Client: The target is ribonuclease E inhibitor RraB from Paracoccaceae: MSDHAELKRENAKILRKLAKELDLSQPREIEFAAAFPTREQAQQAADYLNARAQSRALRATVIAAGDDFDCVLRVHMVPDLYDITDIESVLAEATDRFDGFETAWDFPG

The starting antibody Fv, numbered sequentially along each chain, is: VH: EVKLVESGGGLGQPGGSLRLSCATSGFSYEVLEMNWARQPPGKALEWLGFIGNQILGGTTEYSASVKGRFTISRDNSQGILYLQMNTLRAEDSATYYCARPGPNGVWYWGQGTSVTVSS VL: DVLMTQTPLSLPVSLGDQASISCRFSQSLLDDDDSDLFEWYLQKSGQSPKLLIYKASNRASGVPDRFSGSGSGTDFTLKISRVEAEDLGVYYCFQAFDDPYTFGGGTKLEIK

This is the structural model for those sequences.
């Protein structure tokens, strides 16, 4: 089973739970994050994502998260299983490339 | 109303190339995974591959039957999905469909475009 | 790769009969609780596939209640309680649990 397929199965479980409380057919802001031990690694990941970004308003940024650093990307989209998983898979690739250690996504606010 | 319309089908030669298009409309947002599938005459449906959404340059995956010969690409400004078919073979003769999953797992399908590769 | 077997390949019926179609997965790749990515389609002659059932048991919009889906894990079933002429065609199961996505081999529902 590929890493993409593993993320999809986990995301399906998450979306099933959220659907009990939310209308998931509507576009929403989604925050994707990848965690890194240093600001420099998180910034390398943000630069990697920003070089790939093909939408006019999308910008990955770095925030401090306790003793670690997150590379964060916010996307306005329908929280569709396939699209969420595809985006998270690219963040997971960035963690592999720059020695990060986890990815997540959530609805901000 | 969500709508997918394939075009570009026709007659091809073994070893030749064809390019199929899928026009998309009616989506309220611009970020979409898109898929190609086909059905040879009298045979079962076969999924061919997908391209992920455009936000981060969309990844692609392909079935073994077409990997290395077919390429999925997209022009997000025009809402068009492409299937570049190279090194055509007689077994590539089929009706080709574009398709995409919806928010609740409900898939949208086009009407299909026919490709015939003469042997 | 997920191995998926659809049976029967041909299902001759009389109008009004009950029909039952099965898809079975290789157990090496599936969680028994994971039905979210399993679907049933009907393809009538000359048409694109039309979704009947999503997440294994939910009827798509406009699908009559004579269609029901059931199962989990490795075994999934589509039942038609009373076949009508408009139900004739080829039925496919579909999975998106793993790449590559796959369809079952199809079941042709046809008049005896």
């Amino acid at each position: 089973m590929s890493d993409h397929a593993e993320l999809k199965r986990e995301n399906a479980k998450i979306l099933r739970k959220l659907a009990k409380e939310l209308d998931l057919s509507q576009p929403r802001e989604i925050e994707f994050a990848a965690a890194f031990p240093t600001r420099e690694q998180a910034q390398q990941a943000a630069d990697y994502l920003n070089a790939r970004a093909q939408s006019r308003a999308l910008r990955a940024t770095v925030i401090a998260a306790g003793d670690d650093f997150d590379c964060v990307l916010r996307v306005h989209m329908v929280p569709d299983l396939y699209d969420i998983t595809d985006i998270e898979s690219v963040l997971a690739e960035a963690t592999d490339r720059f020695d990060g250690f986890e990815t997540a996504w959530d609805f901000p606010g | 109303e969500v709508k997918l319309v394939e075009s570009g089908g026709g007659l091809g030669q073994p070893g030749g190339s064809l390019r199929l298009s899928c026009a998309t409309s009616g989506f309220s947002y611009e970020v979409l995974e898109m898929n190609w599938a086909r059905q040879p005459p009298g045979k079962a449906l076969e999924w061919l591959g997908f391209i992920g959404n455009q936000i981060l340059g969309g990844t692609t995956e392909y079935s073994a039957s077409v990997k290395g010969r077919f390429t999925i690409s997209r022009d997000n400004s025009q809402g068009i999905l492409y299937l570049q078919m190279n090194t055509l073979r007689a077994e590539d003769s089929a009706t080709y469909y574009c398709a995409r999953p919806g928010p609740n797992g409900v898939w949208y399908w086009g009407q299909g475009t026919s490709v015939t590769v003469s042997s | 790769d997920v191995l998926m077997t659809q049976t029967p390949l041909s299902l001759p019926v009389s109008l009004g009969d009950q029909a039952s179609i099965s898809c079975r997965f290789s157990q090496s790749l599936l969680d028994d609780d994971d039905s979210d990515l399993f679907e049933w389609y009907l393809q009538k002659s000359g048409q694109s596939p039309k979704l009947l059932i999503y997440k294994a048991s939910n009827r798509a919009s406009g699908v009559p209640d004579r269609f029901s889906g059931s199962g989990s894990g490795t075994d999934f079933t589509l039942k038609i309680s009373r076949v009508e002429a408009e139900d004739l065609g080829v039925y496919y199961c579909f999975q998106a649990f793993d790449d590559p996505y796959t369809f079952g081999g199809g079941t042709k529902l046809e008049i005896k």

Consultant: All structures and binding outcomes here come from computational prediction, not measurement.

Client: What happens with heavy-chain F50->H and light-chain D36->W?

Consultant: Predicted affinity is lower, so the starting design remains the parent sequence. Heavy-chain F50 rests against target H4, whereas histidine finds no lasting contact. Light-chain D36 forms a salt bridge with target R16; tryptophan lies against that arginine but cannot pair with its charge. Either change could account for the loss.

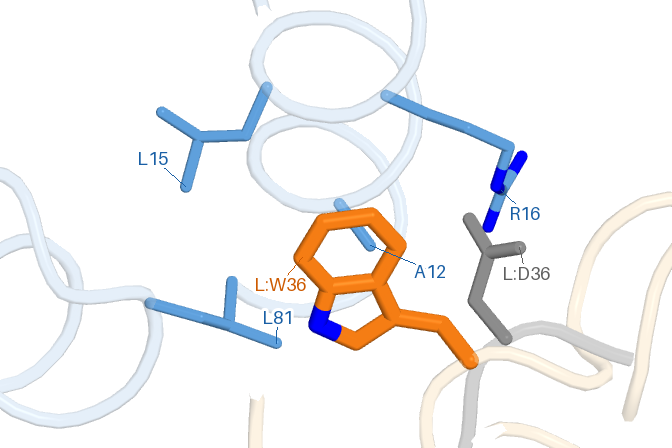
Light-chain D36->W, with the old side chain gray, the new one orange, and target A12, L15, R16 and L81 blue. Here and below, any dashes link polar atoms that lie close in one sampled model; the text goes by what most predictions agree on, which may be fewer bonds.

Client: And heavy-chain I55->S with light-chain L37->Q?

Consultant: That mutant ranks far worse. In the parent sequence, heavy-chain I55 contacts target L58 and shares a backbone hydrogen bond with target Q54, while light-chain L37 sits against target K8 and L81. The mutant cannot be placed reliably, so its contacts are unknown. Making both hydrophobic side chains polar plausibly removes needed packing.

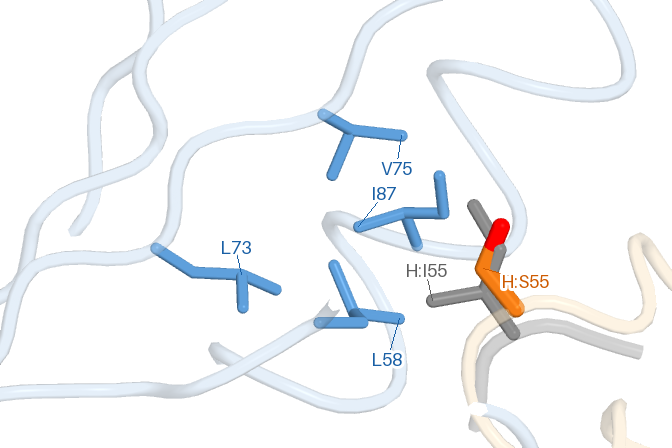
Heavy-chain I55->S beside target L58, L73, V75 and I87.

Client: What about heavy-chain G102->R and light-chain Y101->F?

Consultant: It comes out behind in the prediction. Light-chain Y101 hydrogen-bonds to target K8 and leans on target Y82; phenylalanine, lacking the hydroxyl, only grazes them. The heavy-chain arginine, like the glycine, hardly reaches target D80, so it seems to offer no compensation.

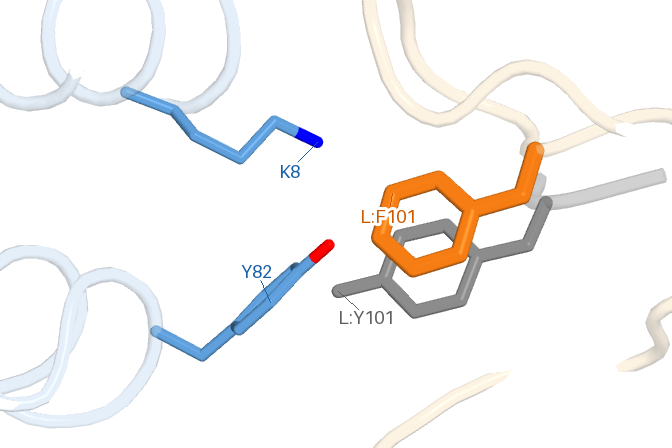
Light-chain Y101->F with target K8 and Y82.

Client: How do heavy-chain G52->I and light-chain D98->N fare?

Consultant: Predicted affinity is about unchanged, and neither is kept. Isoleucine packs against target D86, which glycine scarcely meets, and heavy-chain L32 gains contacts with target D83 and I87. However, the light-chain asparagine gives up the contact with target M1, and heavy-chain N53 and I55 lose hydrogen bonds. These effects may cancel.

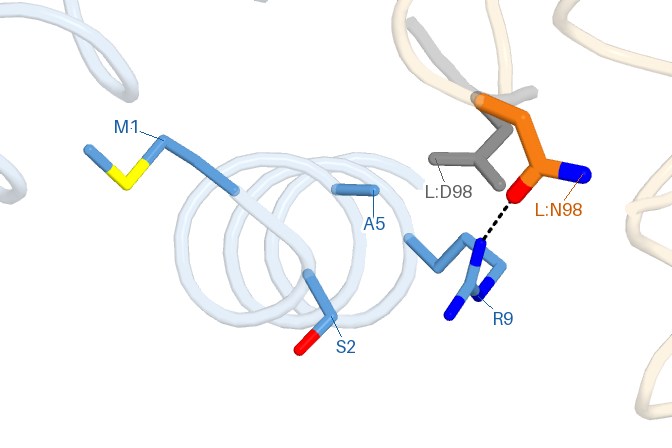
Light-chain D98->N near target M1, S2, A5 and R9.

Client: What of heavy-chain L32->Y with light-chain F97->E?

Consultant: This is a predicted loss. Both original residues make only faint contact. The tyrosine lies against target D83 and hydrogen-bonds to the backbone of target V78, while the glutamate forms a salt bridge with target R9. These contacts look favorable and do not explain the result.

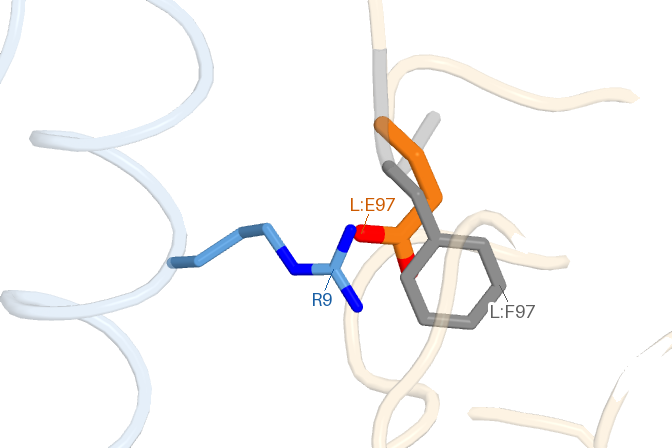
Light-chain F97->E beside target R9.

Client: And heavy-chain L32->K together with heavy-chain E33->Q?

Consultant: That brings a large predicted gain, and the mutant becomes the parent sequence. Where leucine only brushes target D83, lysine packs against it and forms salt bridges with both target D80 and D83. Glutamine keeps the glutamate's contact with target Y82 and backbone hydrogen bond to target D83, and adds a hydrogen bond to target D86. Adding a positive charge and removing a negative one in CDR-H1 probably suits this acidic patch, though their contributions cannot be separated.

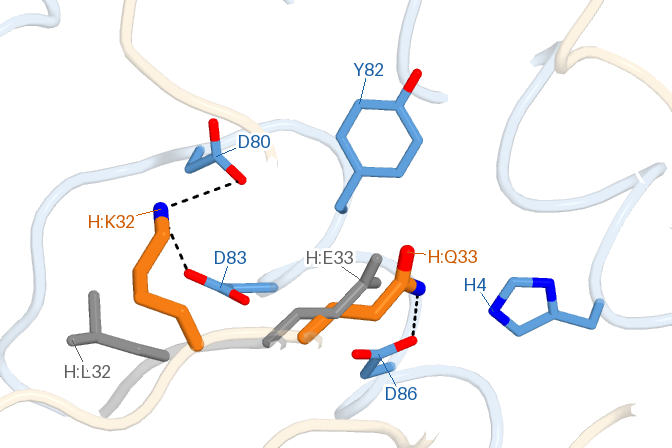
Heavy-chain L32->K and E33->Q with target H4, D80, Y82, D83 and D86.

Client: What do heavy-chain K32->Y and Q54->N do?

Consultant: This mutant is expected to be a much weaker binder. Tyrosine still touches target D83, but both salt bridges vanish, a likely cost. The asparagine, like the glutamine it replaces, makes only glancing contact. Heavy-chain N53 and I55 also lose hydrogen bonds, and new packing around target Q54, S55 and L58 apparently cannot compensate.

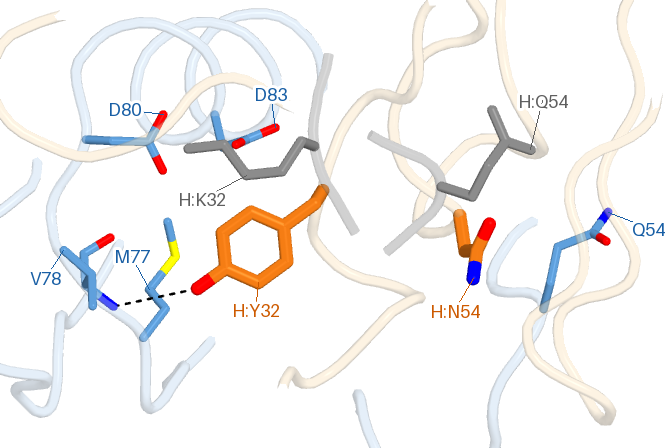
Heavy-chain K32->Y and Q54->N with target Q54, V78, D80 and D83.

Client: How about heavy-chain E30->S and G52->S?

Consultant: Predicted affinity is far lower. Heavy-chain position 30 loses a faint contact with target V78, while the serine at 52 settles against target D86. Heavy-chain Q33 loses its packing with target Y82 and its backbone bond to target D83. That may contribute, but the contacts do not clearly explain so large a drop.

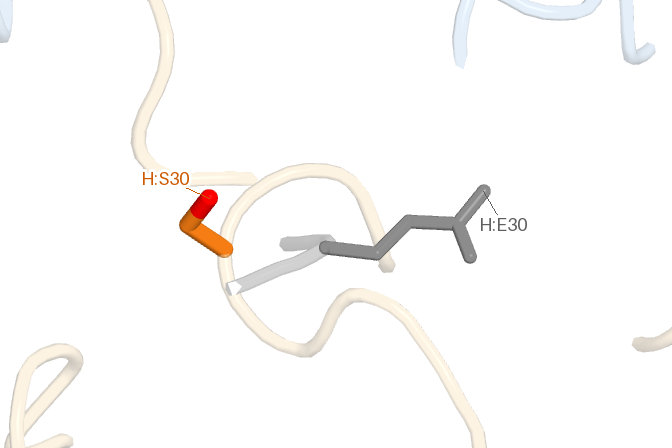
Heavy-chain E30->S, with the old binder overlaid on the new pose and no target residue near enough to draw.

Client: What happens with light-chain A96->T and F97->Y?

Consultant: The mutant comes out ahead in the prediction, and both mutations join the parent sequence. Threonine retains alanine's backbone hydrogen bond to target K8, and both packs against and hydrogen-bonds to target Y82. Tyrosine keeps phenylalanine's packing against target R9 and adds a hydrogen bond to it through its own backbone. Heavy-chain G57 also gains a bond to target R52. The pair seems to help by adding polar contacts to CDR-L3 without sacrificing packing.

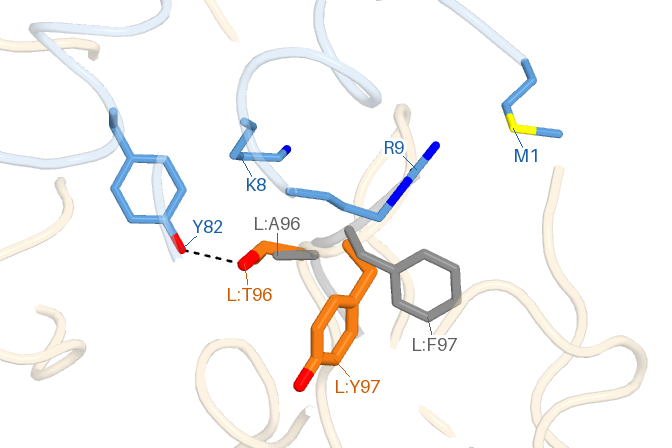
Light-chain A96->T and F97->Y with target M1, K8, R9 and Y82.

Client: And heavy-chain I55->P with G57->L?

Consultant: It ranks worse. Backbone hydrogen bonds to target Q54 and R52 persist, but proline contacts target L58 where isoleucine contacts target I87. Heavy-chain L56 gains contact with target L49, while heavy-chain N53 loses its backbone bond to target D86. Introducing proline and removing glycine may constrain CDR-H2 unfavorably.

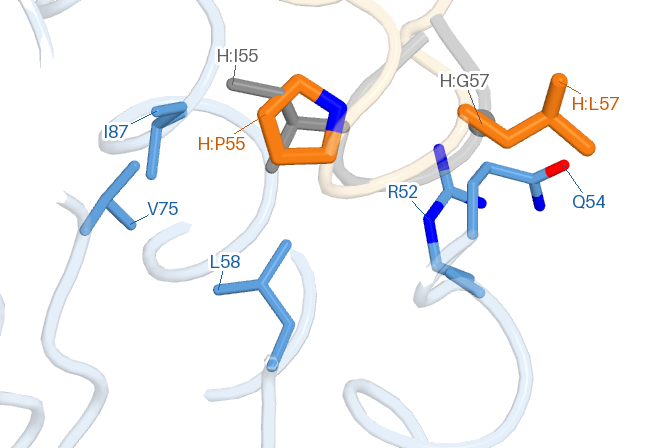
Heavy-chain I55->P and G57->L with target R52, Q54, L58, V75 and I87.

Client: What about heavy-chain G52->L and Q54->G?

Consultant: Predicted affinity is higher, making this the new parent sequence. Leucine reaches target M1 and D86, where glycine offers almost nothing; heavy-chain position 54 only skims target Q54 before and after. Heavy-chain F50 gains contact with target M1, and heavy-chain Q33 trades its contacts with target Y82 and D83 for packing against D86, although light-chain D99 loses a salt bridge to target K8. Leucine may fill spare room while the new glycine relaxes the loop, but neither is tested alone.

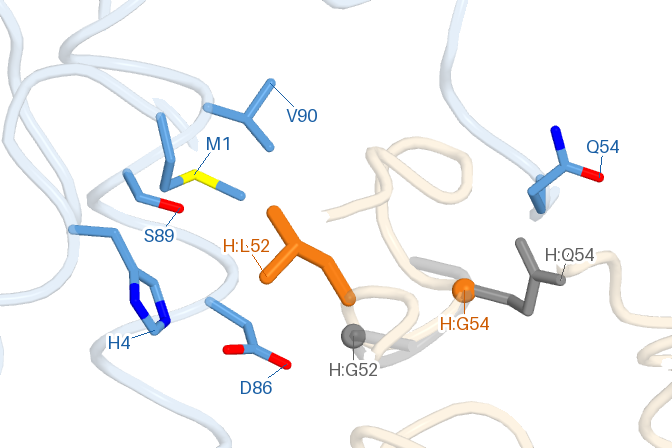
Heavy-chain G52->L and Q54->G with target M1, H4, Q54, D86, S89 and V90.

Client: How do heavy-chain L52->K and I55->L compare?

Consultant: They give a predicted loss. Lysine stays against target D86 and hydrogen-bonds to target S89, but leaves target M1, as does heavy-chain F50. The new leucine keeps the backbone bond with target Q54 yet lacks isoleucine's contact with target I87. Shape may matter here more than an added positive charge.

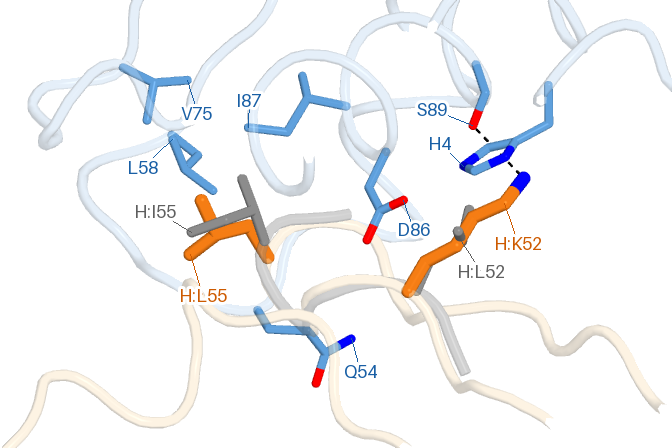
Heavy-chain L52->K and I55->L with target Q54, D86, I87 and S89.

Client: And heavy-chain F50->D with I55->N?

Consultant: That mutant falls far behind in the prediction. Aspartate loses the ring's contacts with target M1 and H4. Asparagine preserves the backbone bond with target Q54 but touches target L58 instead of I87, and heavy-chain L52 and N53 lose contacts too. Both positions seem better served by hydrophobic side chains.

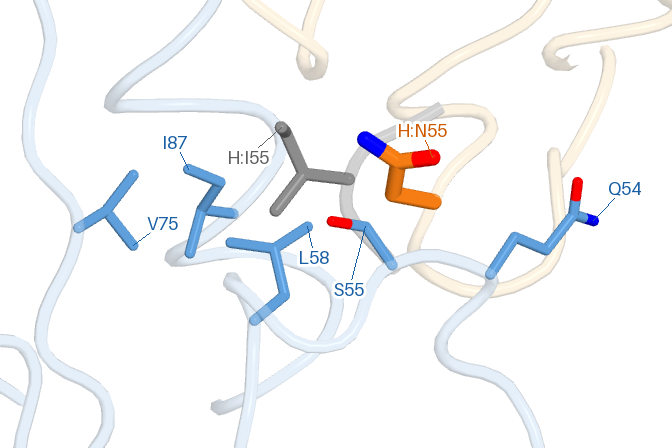
Heavy-chain I55->N among target Q54, S55, L58, V75 and I87.

Client: What do light-chain S35->A and L37->F do?

Consultant: The mutant ranks about level, so the parent sequence stays. Neither serine nor alanine holds a target contact. Phenylalanine keeps leucine's packing against target K8 and exchanges target L81 for R9. Light-chain D33 gains a salt bridge to target R16, while light-chain T96 loses its hydrogen bond to target Y82. A larger hydrophobic side chain appears tolerated.

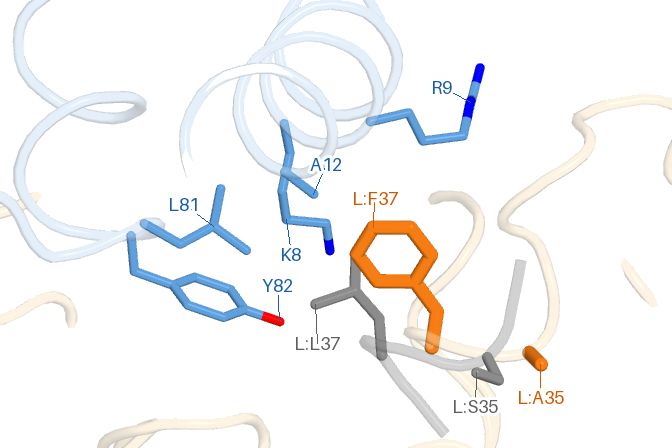
Light-chain S35->A and L37->F with target K8, R9, A12, L81 and Y82.

Client: What of heavy-chain L56->S and light-chain D99->S?

Consultant: The predicted loss is large. Heavy-chain L56 nestles among target A53, L73 and V90. Serine reaches only V90 of these, though it keeps the backbone bond to target R52 and adds a hydrogen bond to the backbone of target D86. The light-chain serine loses aspartate's hydrogen bond and packing with target H4. The antibody shifts on the target, suggesting that one or both original residues anchor it.

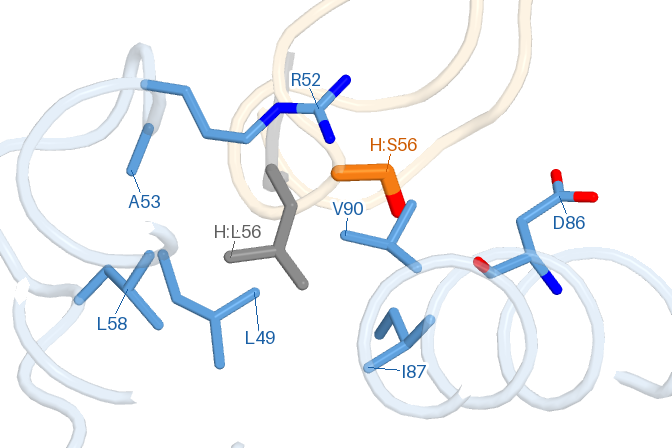
Heavy-chain L56->S with target L49, R52, A53, D86 and V90.

Client: How about light-chain L37->V and D99->H?

Consultant: A far weaker binder is expected. The shorter valine only grazes target K8 and L81, where leucine packs, and histidine scarcely meets target H4, losing aspartate's hydrogen bond. Again the pose moves, and heavy-chain F50 loses hold of target M1 and H4. Reduced reach, the missing bond or both could be responsible.

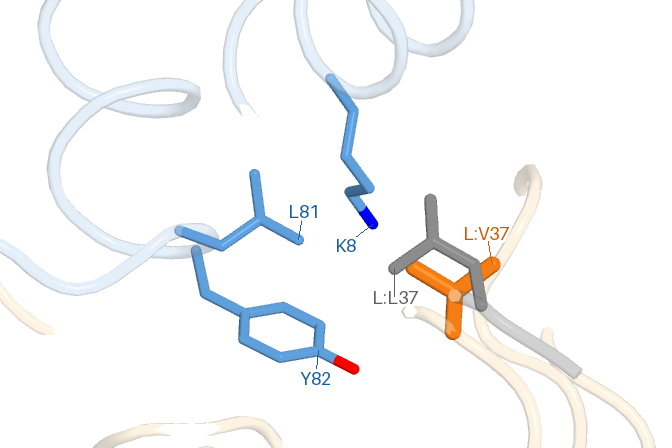
Light-chain L37->V beside target K8, L81 and Y82.

Client: And heavy-chain P101->H with light-chain D31->F?

Consultant: Predicted affinity is essentially the same, and neither is carried forward. Histidine keeps proline's packing against target Y82 and adds a hydrogen bond to target D80. Phenylalanine swaps a salt bridge with target K13 for contact with target R9. Light-chain D32 takes over that bridge, which may cushion the change.

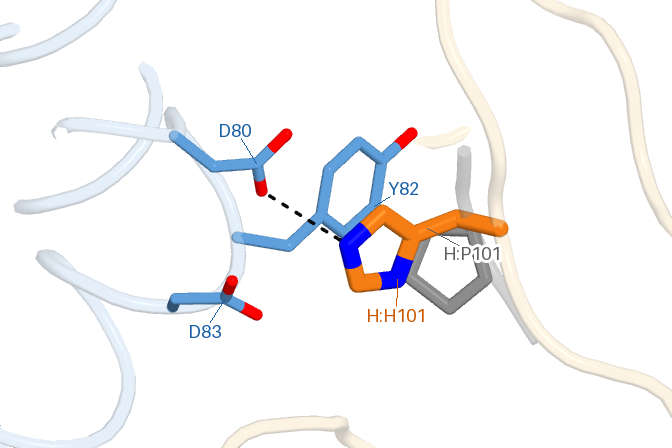
Heavy-chain P101->H with target D80, Y82 and D83.

Client: Which design ranks best overall?

Consultant: The one carrying heavy-chain L32->K, E33->Q, G52->L and Q54->G, plus light-chain A96->T and F97->Y. It ranks far better than the start, with a confidently predicted interface: VH: EVKLVESGGGLGQPGGSLRLSCATSGFSYEVKQMNWARQPPGKALEWLGFILNGILGGTTEYSASVKGRFTISRDNSQGILYLQMNTLRAEDSATYYCARPGPNGVWYWGQGTSVTVSS VL: DVLMTQTPLSLPVSLGDQASISCRFSQSLLDDDDSDLFEWYLQKSGQSPKLLIYKASNRASGVPDRFSGSGSGTDFTLKISRVEAEDLGVYYCFQTYDDPYTFGGGTKLEIK

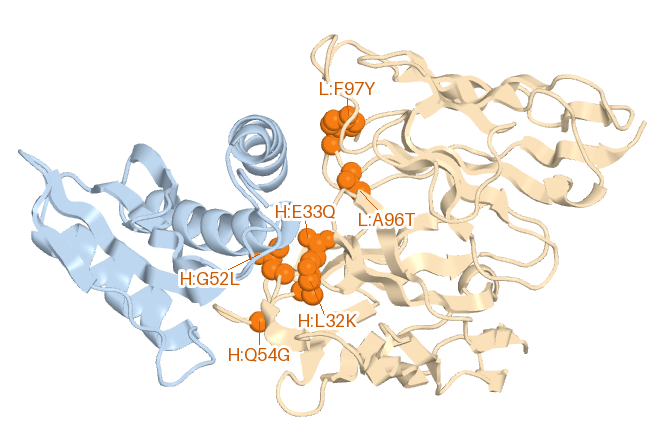
The final complex, with the target pale blue, the binder pale orange and side chains that differ from the start as orange spheres.

Client: So what does this target want from a binder?

Consultant: The mutations come in pairs, so preferences at single positions are inferences. The predictions favor lysine at heavy-chain 32 and neutral glutamine at 33, facing the target's acidic D80, D83 and D86. Opposite the target's basic R9, K13 and R16, the best design has light-chain aspartates at 98, 31 and 36, though the first two appear replaceable.

They also favor hydrophobic packing from heavy-chain F50 and L52 near target M1, heavy-chain I55 against target I87, and heavy-chain L56 among target A53, L73 and V90. Around target K8, R9 and Y82, they favor hydrogen bonds from light-chain T96, Y97 and Y101, with leucine or phenylalanine at light-chain 37. Heavy-chain P101 and W107 also press on target Y82, and light-chain D99 holds target H4.

The changes to avoid, as predicted, are polar replacements at those hydrophobic positions, reshaping heavy-chain I55, tyrosine at heavy-chain 32, shortening light-chain L37, and giving up the polar contacts of light-chain D36, D99 or Y101. An extra salt bridge or hydrogen bond does not by itself ensure a predicted gain.